Designing a minibinder against a bacterial RNA 2',3'-cyclic phosphodiesterase

This site on the bacterial RNA 2',3'-cyclic phosphodiesterase mixes exposed hydrophobic and aromatic side chains with lysines, an arginine and polar loops. A binder has to cover the greasy surface while leaving the charged and hydrogen-bonding groups with either partners or water. All structures and binding effects described here were computed, not measured.

Target sequence: MRVFLAIELPLRVKRQLDAQISTLKKEYAVFNWVAKENFHITLIFFGEIRRGPELDKIKQKVEEASYDVNVFRLYSFGADLFLNSKIVLHINFKREKTLEELVSKIKNNLQIEDQKKFVPHLTIARYRVPSKQQYFHLKKKLQKLSIDIDLSVTKIHLFQSILEEQKPIYKKLASFPLLKQIRS

Starting binder, 65 residues: NEPMTPEEAIIFIAAEEGTPEASQAFDDLLERNPDMSDEQFQRFLDGLEYYIEGGDKDKIESFIQ

Co-folded model of the target and the binder:
């Protein structure tokens, strides 16, 4: 099964983001837009994982890294493009030290040696742009896009990705609550 | 102090996926190659996709000729 660790957005924040990109979605209707129900921030992509001991080890090591981590907030920081197998339109977030440390701890606990820089992002669309001109035009539009969302991260989730060829369905395999602070 | 070749850019972008440095490297490549046709642009994306999906780095050049 294909497995990844992610932050799920609260429903209200999913709706806010979808509304803020609605004009862009209409202008670029041909893009493979991510459904608002599927908005998430990937922390670690595990790839193909077998049910049983391998999955149980991942759950255990994530819990061990996260049980004492305080709740934190994430704030959007514009939109941009990057390359994967396609052009990926995404929302950036301001750096957050607690999140960076959490991801580093999880990778260390799982003995993941690829320590490439973790940069939180939220994918809103994928598309194979046909030309340089369209690429730079889209990039300029994204730089002018007003994105203003923020969220409290109170838990992280382990997801299974199912049926990604037609439409992805994300099934929660486990949830890992963070340590809530008592406000005085 | 040489600019990255297209092959070097593909390897760097894949290694730095999702970072501002990777995005800048791609933009710089496109700006350094003003004569790049739409077909060459698509071949670069084919080479990048091939390599990201586990392709052999020695074969990247065959995509981006």
């Amino acid at each position: 099964m294909r497995v990844f660790l992610a932050i799920e957005l609260p429903l209200r924040v999913k709706r806010q983001l979808d509304a803020q990109i609605s004009t862009l979605k209409k202008e670029y209707a041909v893009f493979n837009w991510v459904a608002k129900e599927n908005f998430h921030i990937t922390l670690i992509f595990f790839g193909e994982i077998r049910r049983g001991p391998e999955l149980d080890k991942i759950k255990q090591k994530v819990e061990e890294a996260s049980y004492d981590v305080n709740v934190f907030r994430l704030y959007s920081f514009g939109a941009d493009l990057f390359l994967n197998s396609k052009i990926v339109l995404h929302i950036n977030f301001k750096r957050e030290k607690t999140l960076e440390e959490l991801v580093s701890k999880i990778k260390n606990n799982l003995q993941i040696e690829d320590q490439k820089k973790f940069v939180p992002h939220l994918t809103i669309a994928r598309y194979r742009v046909p030309s340089k001109q369209q690429y730079f035009h889209l990039k300029k539009k994204l730089q002018k896009l007003s994105i203003d969302i923020d969220l409290s991260v109170t838990k992280i989730h382990l997801f299974q990705s199912i049926l990604e060829e037609q439409k992805p369905i994300y099934k929660k395999l486990a949830s890992f609550p963070l340590l809530k602070q008592i406000r005085s | 102090n040489e600019p990255m070749t297209p092959e070097e850019a593909i390897i760097f972008i894949a290694a730095e996926e999702g970072t501002p440095e990777a995005s800048q490297a791609f933009d710089d490549l496109l700006e350094r190659n003003p004569d790049m046709s739409d077909e060459q642009f698509q071949r670069f994306l084919d080479g990048l996709e091939y390599y990201i999906e586990g392709g052999d780095k020695d074969k990247i050049e065959s995509f981006i000729q």

In the starting model, binder I13, F26 and L48, one from each helix, gathered around target L83. Binder L30 lay against target K132, Y135 and F136, while acidic binder residues paired with target K116, R128 and K139.

The first design, F41L/D46K in helix 3, was predicted to bind more weakly than the start. The smaller leucine still touched target S131 and K132 but no longer reached P130. Binder D46 had formed a salt bridge with target R128, whereas the lysine, now of like charge, found no steady partner. Either loss could have mattered.

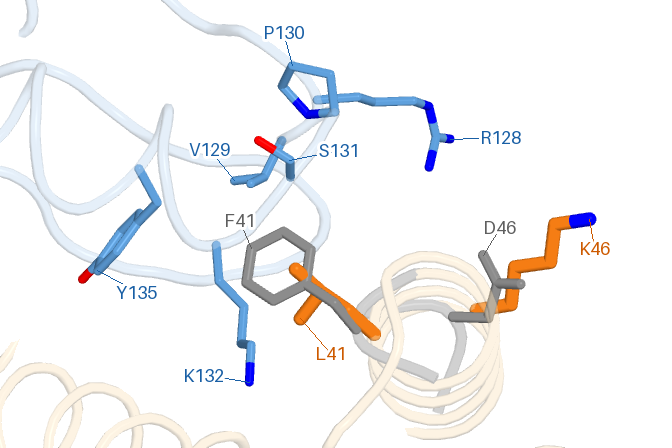
F41L/D46K near target R128, P130, S131 and K132, with old side chains in gray, new ones in orange and target residues in blue. These views use one predicted model apiece and draw its polar contacts as dashes; a bond that most other predictions lack is treated as absent in the text.

D27G/L45E was predicted to destabilize the complex severely, and no reliable binding mode emerged. In helix 2, binder D27 had hydrogen-bonded to target Y135 and paired with K139, which a glycine side chain cannot do. In helix 3, binder L45 had rested against target R128, and a carboxylate there may have been costly to bury.

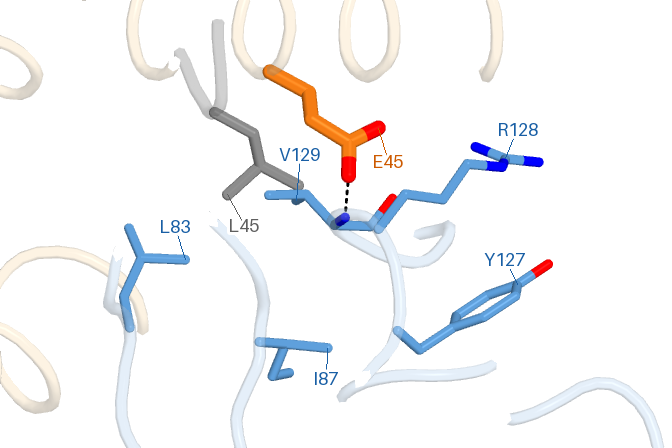
L45E with target L83, I87, R128 and V129.

With F26I/D38V, the modelled interface deteriorated. Isoleucine in helix 2 still met target L83 and Y135, though perhaps less fully than the aromatic ring, and binder I13 lost touch with L83. In helix 3, valine only grazed target P130 and S131, where the aspartate had sat against S131.

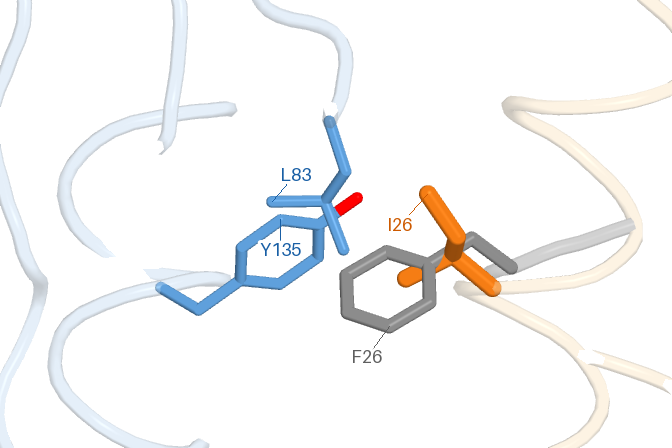
F26I with target L83 and Y135.

L45Q/E53H, both in helix 3, left predicted binding about the same. Glutamine kept the contact with target R128, reached L83 and hydrogen-bonded to the V129 backbone, so this position could apparently accept a neutral polar group. Binder residue 53 only brushed target S85 in either form.

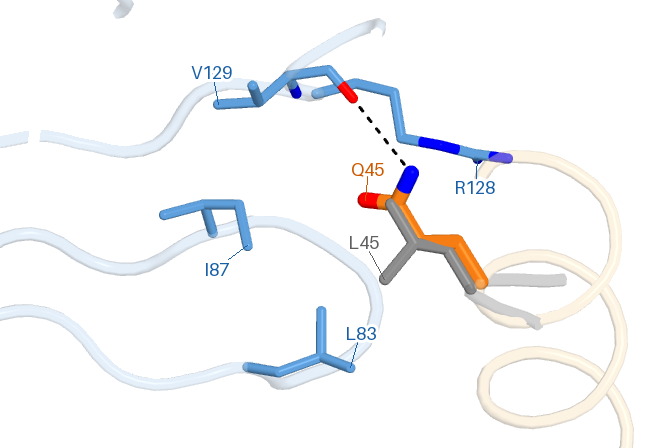
L45Q with target L83, R128 and V129.

E17M/E21P also made little predicted difference. In the loop after helix 1, methionine stayed against target N84 but gave up the glutamate's hydrogen bond to it and salt bridge to K116, suggesting that neither was essential. Proline, early in helix 2, lost only a faint contact with target K117.

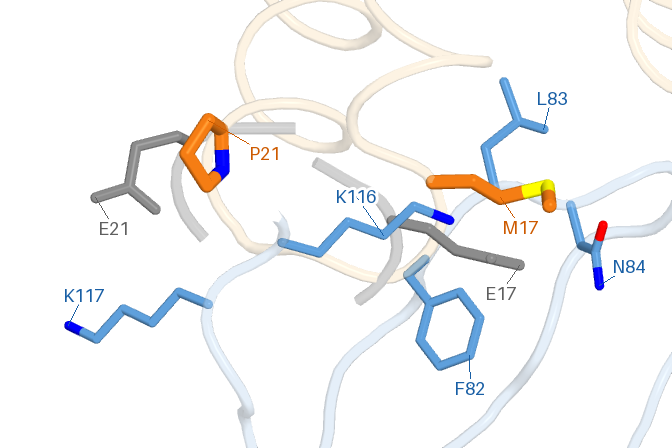
E17M/E21P with target N84, K116 and K117.

E21L/L48E was predicted to impair binding greatly, leaving no dependable placement of the binder. Since binder position 21 had just tolerated proline, suspicion fell on helix 3, where a charge replaced the leucine that had touched hydrophobic target L83.

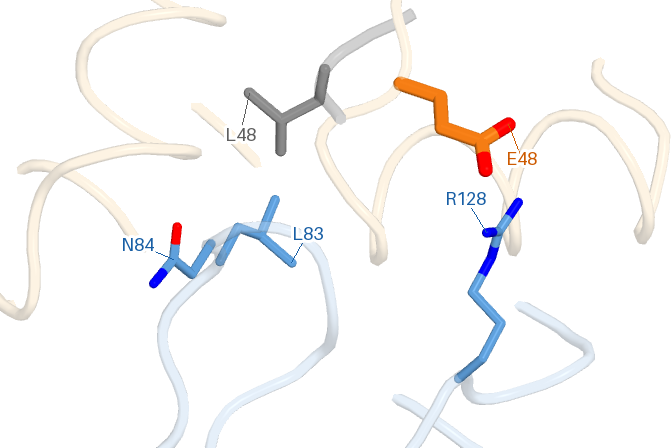
L48E, laid onto the earlier design's pose, with target L83, N84 and R128.

I13M/N33H was predicted to bind more tightly, and it replaced the start as the best design so far. Methionine in helix 1 touched target L83 as isoleucine had, and histidine in the loop after helix 2 kept the backbone hydrogen bond to target K132. The contacts did not explain the gain.

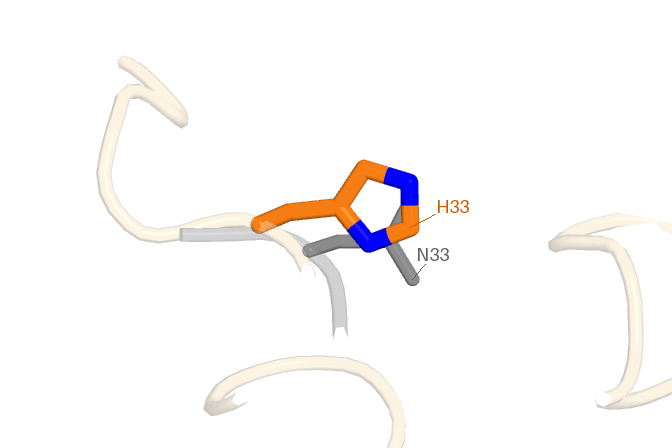
N33H, with no target residue close enough to be drawn.

Adding F26M/L45T to that design made the modelled interface deteriorate sharply. Methionine retained the ring's contacts with target L83 and Y135, but the short threonine scarcely reached R128, and binder Q42 lost its backbone hydrogen bond to that arginine. New contacts around binder residues 17 to 21 evidently did not compensate.

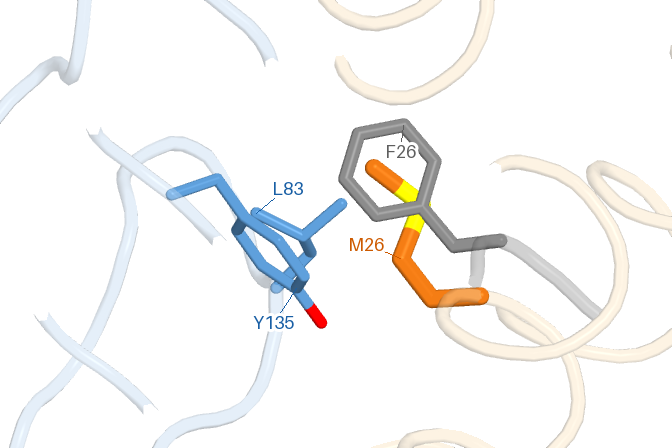
F26M with target L83 and Y135.

G18E/S23T was predicted to improve binding and was carried forward. The loop glycine had hardly met target F82, whereas glutamate lay against F82 and H121 and hydrogen-bonded to N84 and H121. In helix 2, threonine preserved the serine's hydrogen bond to the target L81 backbone and added contact with L83, plausibly through its methyl group. Binder E21 also gained a salt bridge to target K117, although binder L48 left target L83.

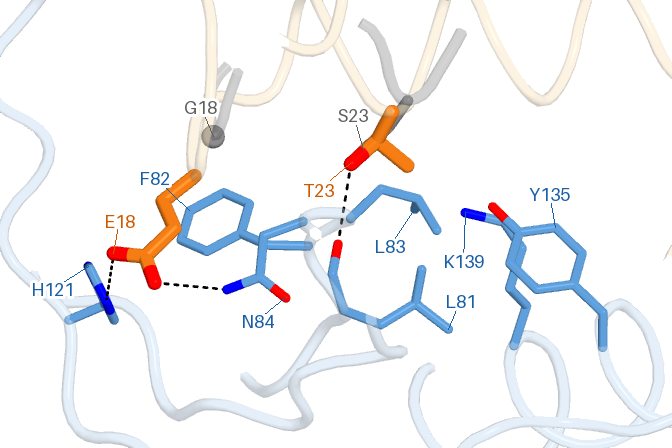
G18E/S23T with target L81, F82, L83, N84 and H121.

E18L/H33Q was predicted to bind far worse than the best design so far. Leucine still covered target F82 and H121 but could not make the glutamate's hydrogen bonds, while glutamine kept the backbone bond to target K132. The binder shifted, losing its links to target L81, K117 and V119. The carboxylate at binder position 18 had probably helped hold the loop in place.

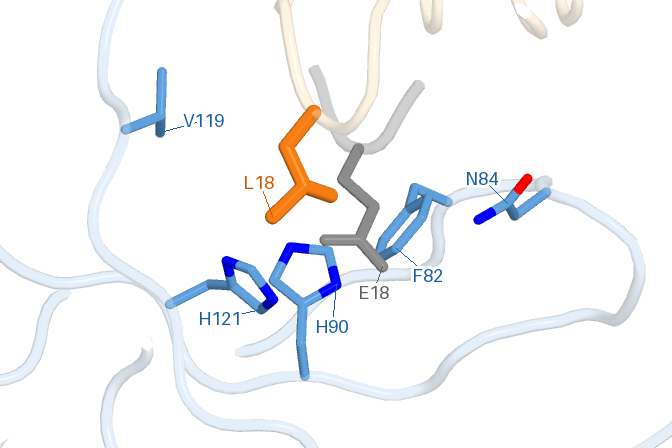
E18L with target F82, N84 and H121.

In the same loop, E17Q/T19L was predicted to weaken binding. Glutamine lost the contact with target N84 and the backbone hydrogen bond that binder E17 had been making to target K116. Leucine kept none of the threonine's light contacts. The binder again moved, and its E18 lost the hydrogen bonds to target N84 and H121, a likely indirect cost.

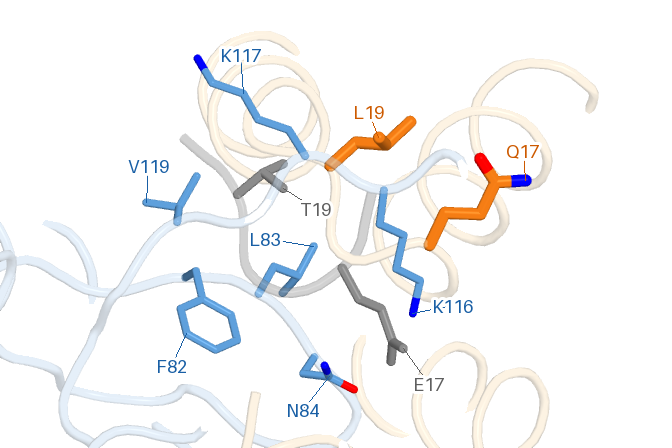
E17Q/T19L with target F82, N84, K116 and K117.

Q42S/L45I, in helix 3, was predicted to destabilize the complex. Binder Q42 had lain against target P130 and hydrogen-bonded to R128 and the backbone of V129 and P130, but serine barely reached R128. Isoleucine kept its contact with target R128 and added L83, so lost reach at binder position 42 seemed the likelier cause, though β-branching in a helix may also have hurt.

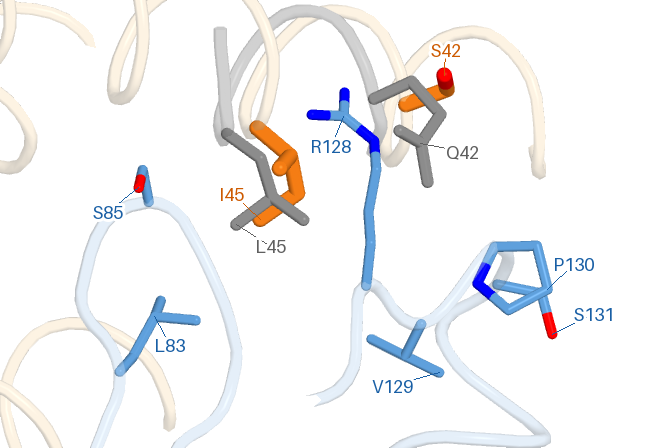
Q42S/L45I with target L83, R128, V129 and P130.

For E21D/T23I in helix 2, the prediction was weaker binding. The shorter aspartate lost the salt bridge to target K117. Isoleucine touched target L81 and F82 in place of L83 and, having no hydroxyl, could not bond to the L81 backbone.

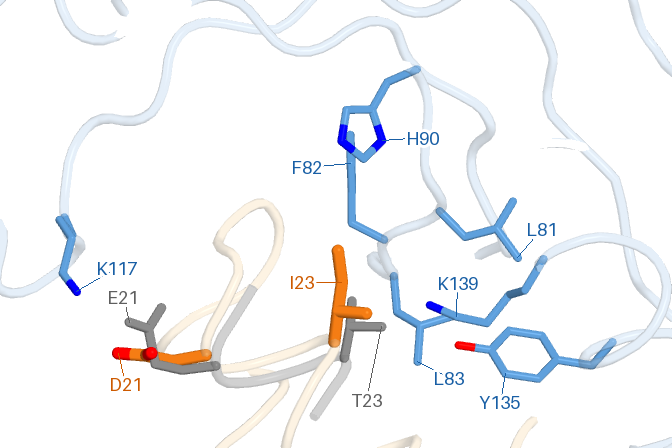
E21D/T23I with target L81, F82, L83 and K117.

E17V/Q42L was predicted to bind much more tightly and became the best design so far. Valine kept the contact with target N84 and the backbone bond to K116. Next door, binder E18 gained a backbone-to-backbone hydrogen bond with target L83, while in helix 3 binder E49 gained a salt bridge to target K86. Leucine gave up all the glutamine's hydrogen bonds yet stayed against target P130. Taken with the serine result, this suggested that covering the proline mattered more than those bonds, although neither edit was tested alone.

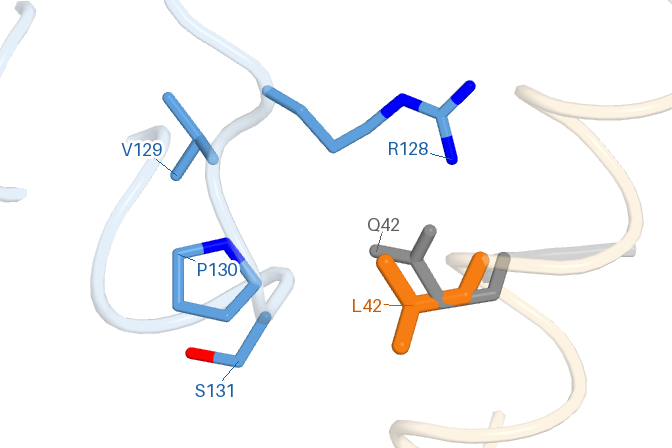
Q42L with target R128, V129, P130 and S131.

T19E/F41W was predicted to impair binding severely, and the binder could not be placed with confidence. Binder F41 had fitted against target P130, S131, K132 and Y135, where tryptophan may have been too bulky. The loop edit also removed a threonine that had by then settled against target K116.

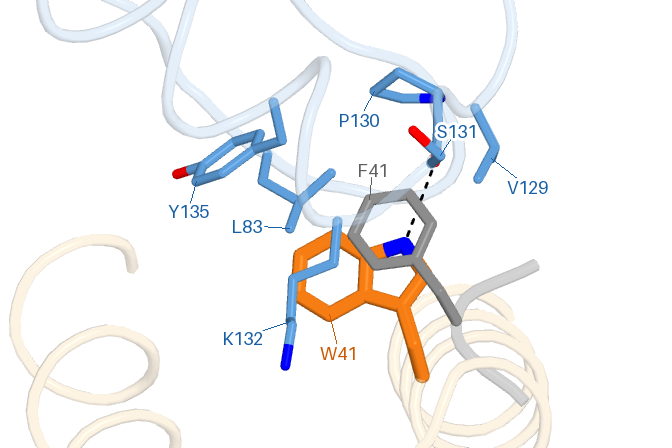
F41W with target P130, S131, K132 and Y135.

The best design overall carried I13M/E17V/G18E/S23T/N33H/Q42L. It was predicted to bind far better than the start, with a confidently modelled interface.

Final sequence: NEPMTPEEAIIFMAAEVETPEATQAFDDLLERHPDMSDEQFLRFLDGLEYYIEGGDKDKIESFIQ

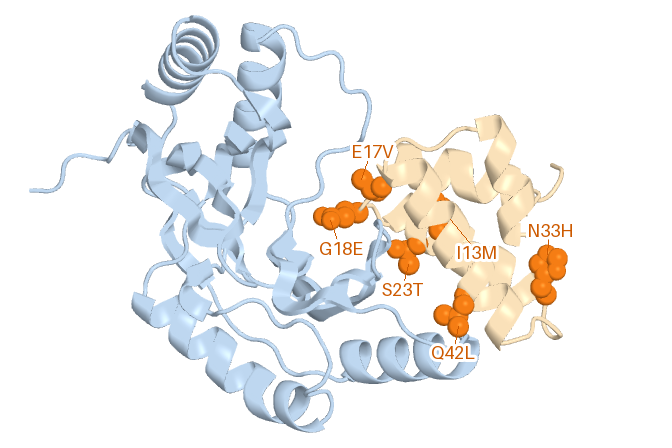
The whole final complex, with the target in pale blue, the binder in pale orange and side chains that differ from the start as orange spheres.

Because edits came in pairs, the preferences of single positions remain inferences. The predictions favor a hydrophobic center, with binder M13, F26 and L30 covering target L83, Y135 and F136, and binder F41, L42 and L45 lying along target R128 to K132. Phenylalanine appears to suit binder positions 26 and 41, and position 45 seems to need the reach of leucine or glutamine. In the binder loop, they favor valine at 17, threonine at 19 and glutamate at 18 to hydrogen-bond to target N84 and H121, with a hydroxyl nearby at binder 23 for the target L81 backbone. Around this center, they favor acidic binder residues at 21, 27, 46 and 49, facing target K117, K139, R128 and K86.

The predictions disfavor charges at binder positions 45 and 48, a lysine facing target R128, much shorter side chains at binder 42 and 45, and resizing binder F41. They also argue against purely hydrophobic residues at binder 18 and 23, even though the same kind of swap was part of the largest predicted gain at 17 and 42.